The target was a protein from Spongiactinospora annotated as calmodulin-binding, and the binder was a 66-residue minibinder.

Target sequence: MRRIAGRAGAALAAVVLAGTLAPPAQAEVKAYFEFEYPPNAGKWVIKLVEPAKIQHARDLLSGATNADPHVKGWIVKVRAPHNDKWSWHYDPHSITFIARGSRSCDAPPAEVERRLAEVGDTFLPGRIWCPRRSRILREVR

Starting binder sequence: QKEELEERLEELAREANKFMEKADEWYREHGEDPDPDNPDSAAIYYAVQFLRRQFEELQEEYEEAQ

This is the structural model for those sequences.
């Protein structure tokens, strides 16, 4: 058994909201966005939990930016309510916007579903999924 | 060199996948992903994040060797 000591010593700097019990709801920064894999290869929904990434997604939708239009993240092999068409979802903390994905992590969502048992082993190593044709469609509830 | 990097990537990917299985179990049990602000799931989150970072760094090294 391997111990991963010493490398996990950096606690994430807590986003500390000072003080009162009144806004625990501020700890629920979240937004949802629908993506597609054109042409007609499926749609999925991602959850973003970081203000800067939420703003980037909104900037893509409004046309305020064309940079880094594609997504990359890790697959959790469990159905989430926001992505209920599929038996998996992106871990929200793992999602980044990228200019172009590698071929090794590219697949349409239907292929991820069909080969879900292989994800993280012989398919999508590390469970990283970076759909190279991904296109943001809209913010959803 | 290229073949050695590919083997290291494959090994790291398998290790990451084992820790991601703990994240799957957490979601099945609690209906949420591991979260660094939840002391009951923070260890899973940090382990996965560390291995993801290591995998991405090694993958960049592999791509530069192309």
């Amino acid at each position: 058994m391997r111990r991963i000591a010493g490398r996990a010593g950096a606690a994430l700097a807590a986003v500390v909201l000072a003080g009162t019990l009144a806004p625990p709801a501020q700890a629920e920064v979240k937004a949802y966005f629908e993506f597609e894999y054109p042409p007609n290869a499926g749609k999925w929904v991602i959850k973003l939990v970081e203000p800067a990434k939420i703003q980037h997604a909104r900037d893509l939708l409004s046309g305020a930016t064309n940079a880094d239009p594609h997504v990359k993240g890790w697959i959790v092999k469990v159905r989430a309510p926001h992505n209920d068409k599929w038996s998996w979802h992106y871990d929200p903390h793992s999602i980044t916007f990228i200019a172009r994905g590698s071929r090794s992590c590219d697949a349409p969502p239907a292929e991820v579903e069909r080969r879900l048992a292989e994800v993280g082993d012989t398919f999508l190593p590390g469970r990283i999924w970076c759909p190279r044709r991904s296109r943001i469609l809209r913010e959803v509830r | 060199q290229k073949e050695e990097l590919e083997e290291r990537l494959e090994e790291l990917a398998r290790e990451a996948n084992k820790f991601m299985e703990k994240a799957d179990e957490w979601y099945r049990e609690h209906g949420e992903d591991p979260d660094p602000d939840n002391p009951d799931s923070a260890a899973i989150y940090y382990a996965v994040q560390f291995l993801r970072r290591q995998f991405e760094e090694l993958q960049e090294e592999y791509e530069e060797a192309q």

The site lay mostly on target loops. It offered nonpolar surface at W74, V78, P125 and I128, alongside the polar or charged H89, D91, H93 and R127. The binder met it with two helices and their connecting loop.

All structures and binding effects described here, however plausible, were computed and not measured. Each round edited the baseline, the best design so far, and only edits from rounds with a predicted improvement were carried forward.

## Round 1: Y27M and V48E

Binder Y27, on helix 1, rested against target V78, A80 and H89, while V48, on helix 2, touched target W74. Together, Y27M and V48E were predicted to be binding-neutral. M27 kept the tyrosine's partners and added target V76. E48 still met W74 but sat near the like-charged target D91, possibly offsetting any benefit.

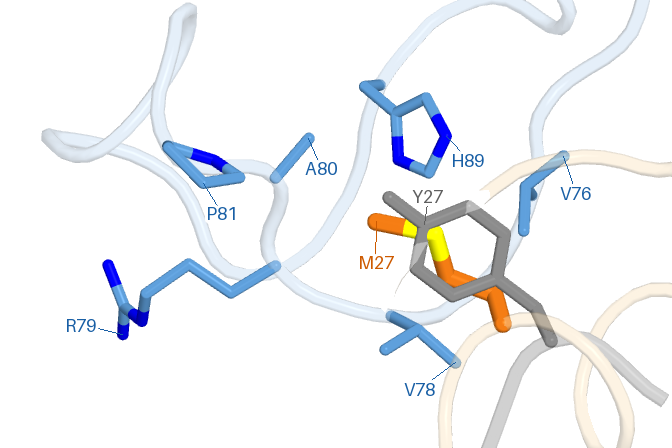
Y27M beside target V76, V78, A80 and H89, with the old side chain gray, the new one orange and target residues blue. Here and below, any dashes link polar atoms that lie close in one sampled model; some don't hold up in repeat predictions, and the text doesn't count them.

## Round 2: Q49H and R52M

Binder Q49 had no lasting contact, while R52 lay against target W74 and hydrogen-bonded to the S94 backbone. Q49H with R52M was expected to improve binding, and this design became the baseline.

H49 packed against target W74 and H93 and hydrogen-bonded to D91. M52 gave up S94 but touched target W74, G126 and I128. An imidazole ring and a flexible nonpolar chain probably suited the tryptophan's surroundings better, although neither edit was tested alone.

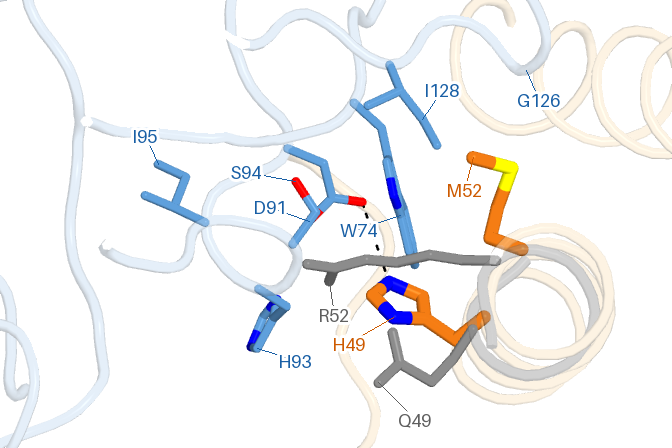
Q49H and R52M with target W74, D91, H93 and I128.

## Round 3: D24E and D33N

Binder D24 formed a salt bridge with target R127 and a hydrogen bond to the K77 backbone. Loop residue D33 hydrogen-bonded to target H89, close to the acidic D91. When it came to D24E and D33N, predicted binding stayed where it was. These bonds survived, and E24 reached target V78. N33 removed the pairing of like charges, with no evident net benefit.

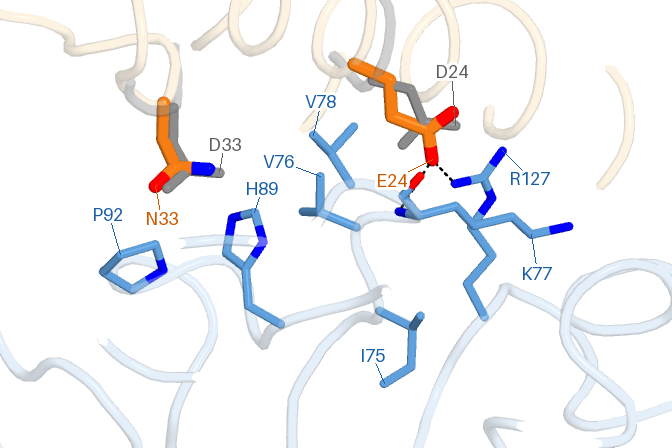
D24E and D33N with target K77, H89 and R127.

## Round 4: D24E and R28E

D24E returned, again lengthening the partner of target R127, alongside R28E at a position touching target V78. The prediction was that binding was flat. E24 retained the salt bridge and E28 still touched V78, suggesting that this contact depended little on charge.

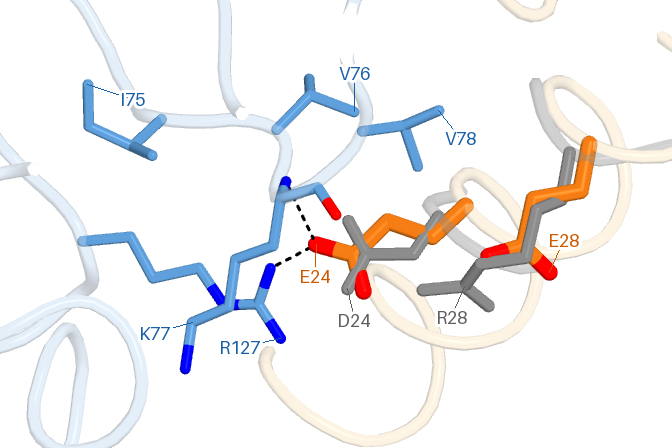
D24E and R28E near target K77, V78 and R127.

## Round 5: V48A and F55V

Binder V48 contacted target W74, and F55 covered target P125, G126 and I128. Relative to the baseline, V48A and F55V seemed to leave modelled complex formation unaffected. A48 only grazed W74, and V55 kept just I128. New contacts elsewhere, including a hydrogen bond from binder Q59 to target S104, may have compensated.

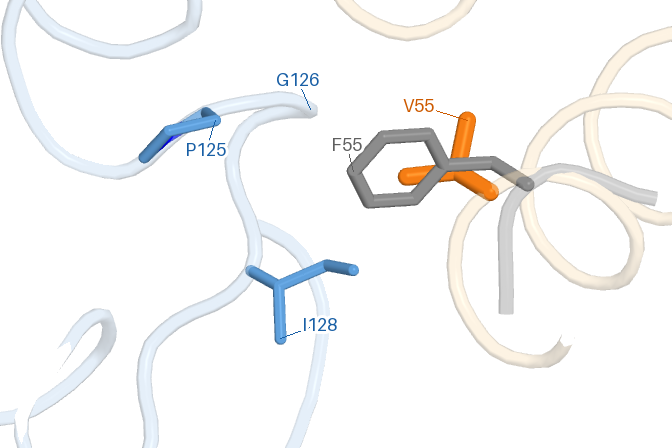
F55V beside target P125, G126 and I128.

## Round 6: Y27T and Y45Q

Binder Y27 spanned target V78, A80 and H89, and Y45 leaned on target H93. Y27T with Y45Q was computed to be binding-neutral. T27 reached only V78, and Q45 scarcely met H93. The contacts did not explain why this loss of packing was tolerated.

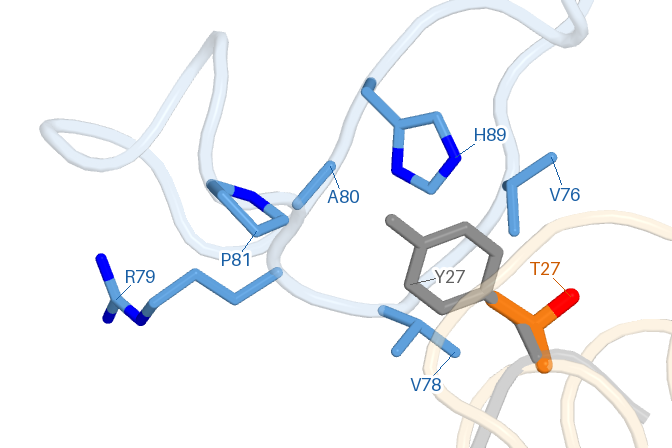
Y27T with target V78, A80 and H89.

## Round 7: M20L and E56L

Binder M20 lay against target V76 and R127, while E56 hydrogen-bonded to target W74 and touched I128. M20L and E56L were expected to strengthen binding, and both entered the baseline.

L20 exchanged V76 for W74 while keeping R127. L56 lost the hydrogen bond but stayed against I128. Leucine favors helices, and at position 56 it may have avoided the cost of stripping water from a carboxylate beside nonpolar surface. The two contributions could not be separated.

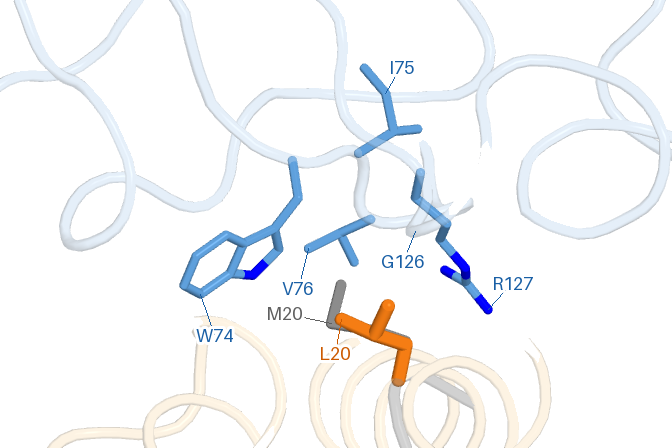
M20L among target W74, V76 and R127.

## Round 8: A13K and D33E

Binder A13 only brushed target G120 and G126, while D33 engaged target H89 and P92. With A13K and D33E, predicted binding stayed where it was. K13 made a salt bridge and a backbone hydrogen bond with target D121, and E33 kept the H89 bond. Losses elsewhere, including binder M52's contact with target G126, may have cancelled the gains.

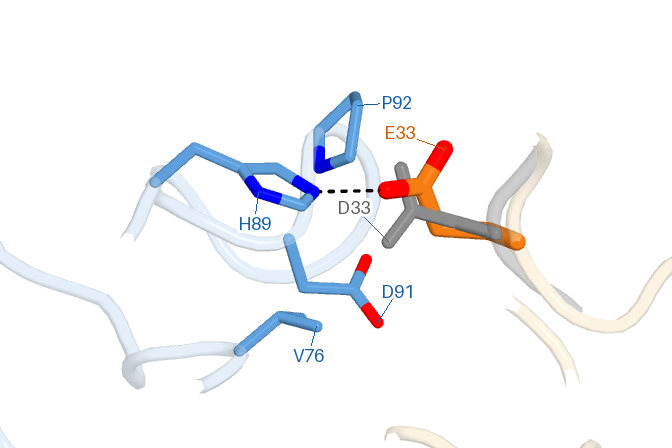
D33E near target H89, D91 and P92.

## Round 9: F55Y and Q59M

Binder F55 covered target P125, G126 and I128, whereas Q59 hardly reached target K72 and S104. The computed call for F55Y and Q59M was no change in binding. Y55 kept P125 and G126, and M59 found no stable partner. Either aromatic ring apparently served at position 55.

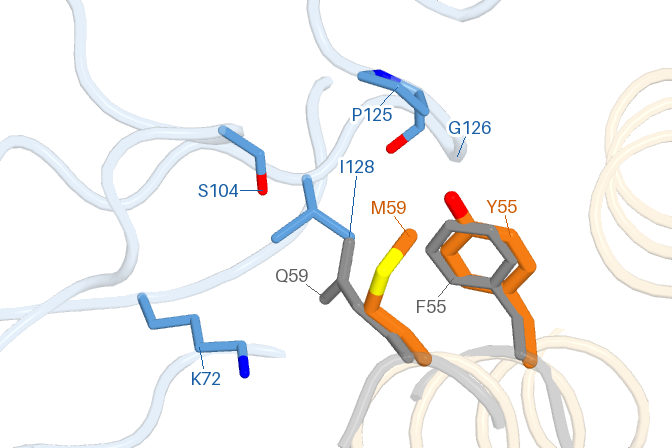
F55Y and Q59M with target K72, S104, P125 and G126.

## Round 10: P34I and H49Y

Binder P34 grazed target H93, and H49 sat against target W74 and H93. Compared with the baseline, P34I and H49Y appeared to leave predicted association unaltered. I34 remained peripheral. Y49 kept both partners and hydrogen-bonded to the target S94 backbone, suggesting that another polar ring could fill the same role.

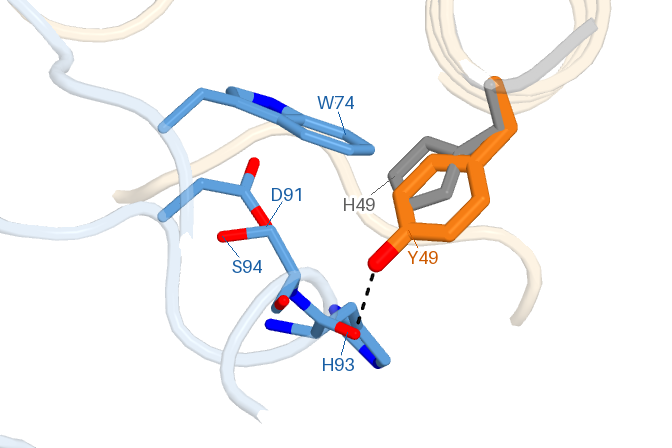
H49Y beside target W74, H93 and S94.

## Round 11: Y45W and V48T

Binder Y45 and V48 touched target H93 and W74, respectively. Y45W with V48T was predicted to be neutral for binding. W45 added a hydrogen bond to H93, while the more polar T48 nearly lost W74. The effects may have balanced, or both may have been small.

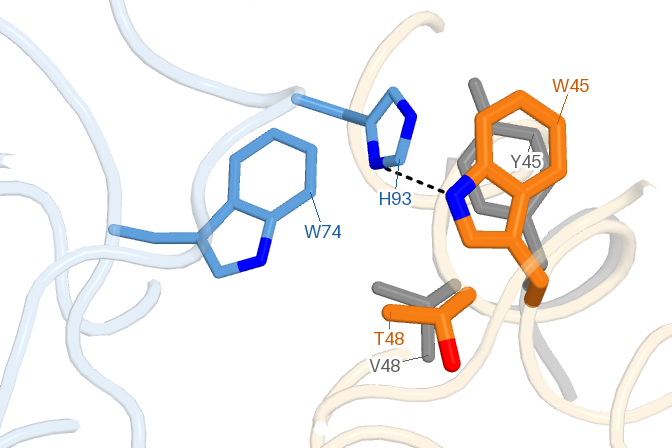
Y45W and V48T with target W74 and H93.

## Round 12: A13Q and P34E

Binder A13 made only glancing contact with target G120 and G126, as P34 did with target H93. A13Q with P34E was expected to weaken binding greatly, and the pair was dropped.

Q13 hydrogen-bonded to the backbones of both glycines, and E34 merely brushed target P92. However, binder D33 lost its bond to target H89, and Y27 left target A80. Replacing a rigid proline with another acid may have unsettled the already acidic binder loop, though A13Q could also have been responsible. Proline itself seemed dispensable, since isoleucine had been tolerated.

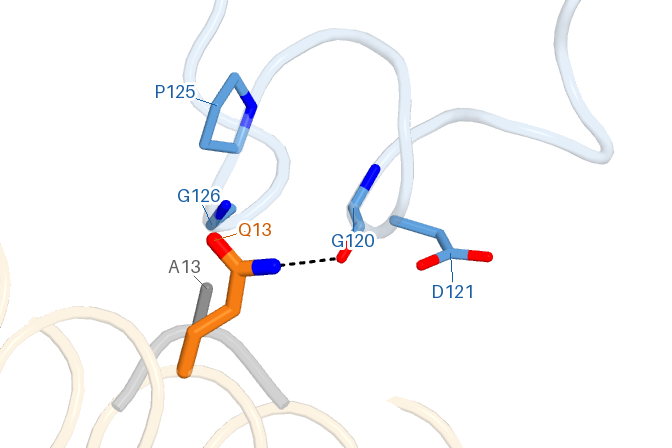
A13Q among target G120, D121, P125 and G126.

## Round 13: D24S and F55L

Binder D24 linked target K77 and R127, and F55 lay across target P125, G126 and I128. As for D24S and F55L, modelled binding held steady. S24 hydrogen-bonded to both of the aspartate's partners, while L55 kept only I128. Binder E21 formed a salt bridge with R127, perhaps replacing the one lost.

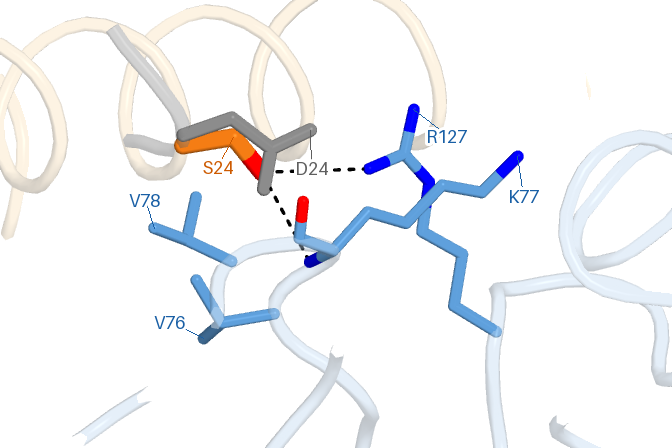
D24S beside target K77 and R127.

## Round 14: F55Y and E63H

F55Y again altered the ring beside target P125, G126 and I128, and E63H replaced a residue hydrogen-bonded to target S102. The predicted verdict was flat binding. Y55 once more lost I128, and H63 had no persistent contact, so the S102 bond probably contributed little.

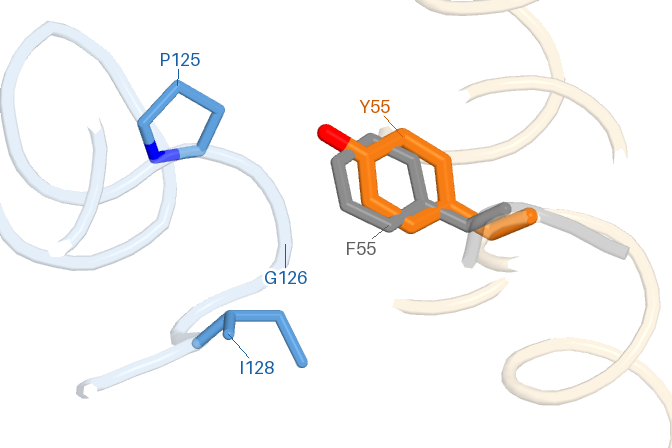
F55Y with target P125, G126 and I128.

## Round 15: A13K and A16L

Binder A13 skimmed target G120 and G126, and A16 had no regular partner. Relative to the baseline, A13K and A16L seemed to favor complex formation in the predictions, and both were kept.

K13 formed a salt bridge with target D121 and hydrogen-bonded to its backbone, while L16 just reached target G126. Binder N17 moved its hydrogen bond from target R127 to the G120 backbone. The charge pair plausibly helped, but it had also formed in round 8 without a net gain. Either L16 contributed, perhaps by supporting the helix packing, or D33E had masked the lysine's benefit.

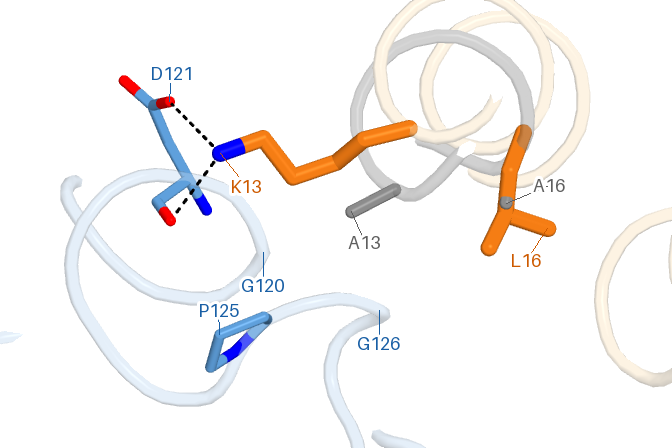
A13K and A16L near target G120, D121 and G126.

## Round 16: L16I and R28G

Binder L16 lightly touched target G126, and R28 rested on target V78. L16I with R28G was computed to be binding-neutral. I16 packed more closely on G126, while G28 almost lost V78. Any gain at one position may have been spent at the other, since glycine also tends to destabilize helices.

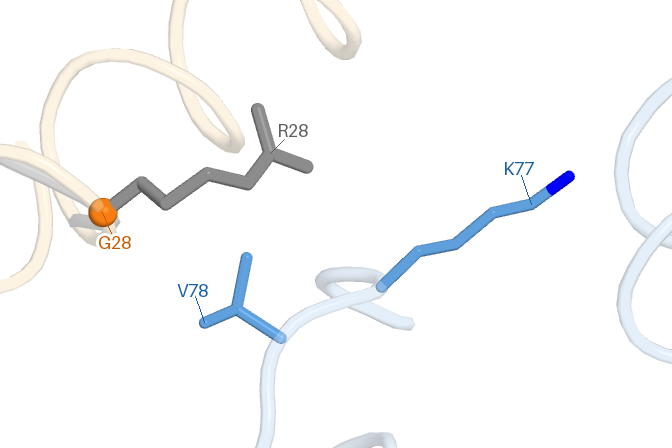
R28G beside target K77 and V78.

## The final design

The best design came from round 15 and carried A13K, A16L, M20L, Q49H, R52M and E56L. It was predicted to bind far better than the starting design, with a confidently modelled interface.

Final binder sequence: QKEELEERLEELKRELNKFLEKADEWYREHGEDPDPDNPDSAAIYYAVHFLMRQFLELQEEYEEAQ

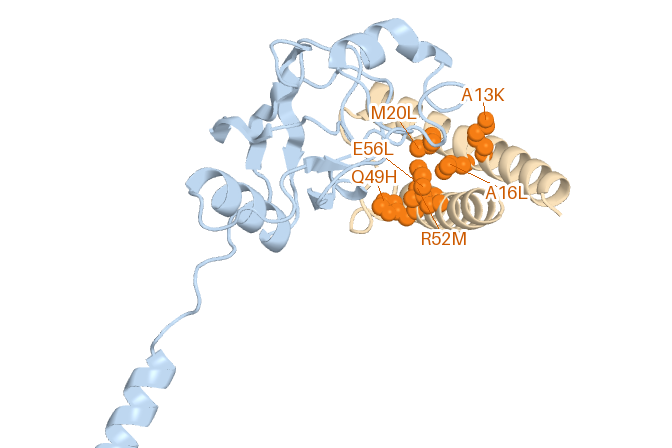
The final complex, with the target pale blue, the binder pale orange and side chains that differ from the start as orange spheres.

The predictions favored a largely nonpolar center around target W74 and I128, with a polar ring at binder position 49, methionine at 52 and leucine at 56, plus leucine at 20 against target R127. Around it, they favored lysine at 13 facing target D121, accompanied by leucine at 16. All these preferences emerged from paired edits.

Binder positions 24 and 33 accepted several polar side chains that preserved bonds to target K77, R127 and H89. Positions 27, 28, 45, 48 and 55 tolerated smaller residues. The combination to avoid was glutamine at 13 with glutamate at 34, whose new hydrogen bonds came with the loss of the loop's bond to target H89 and much weaker predicted binding.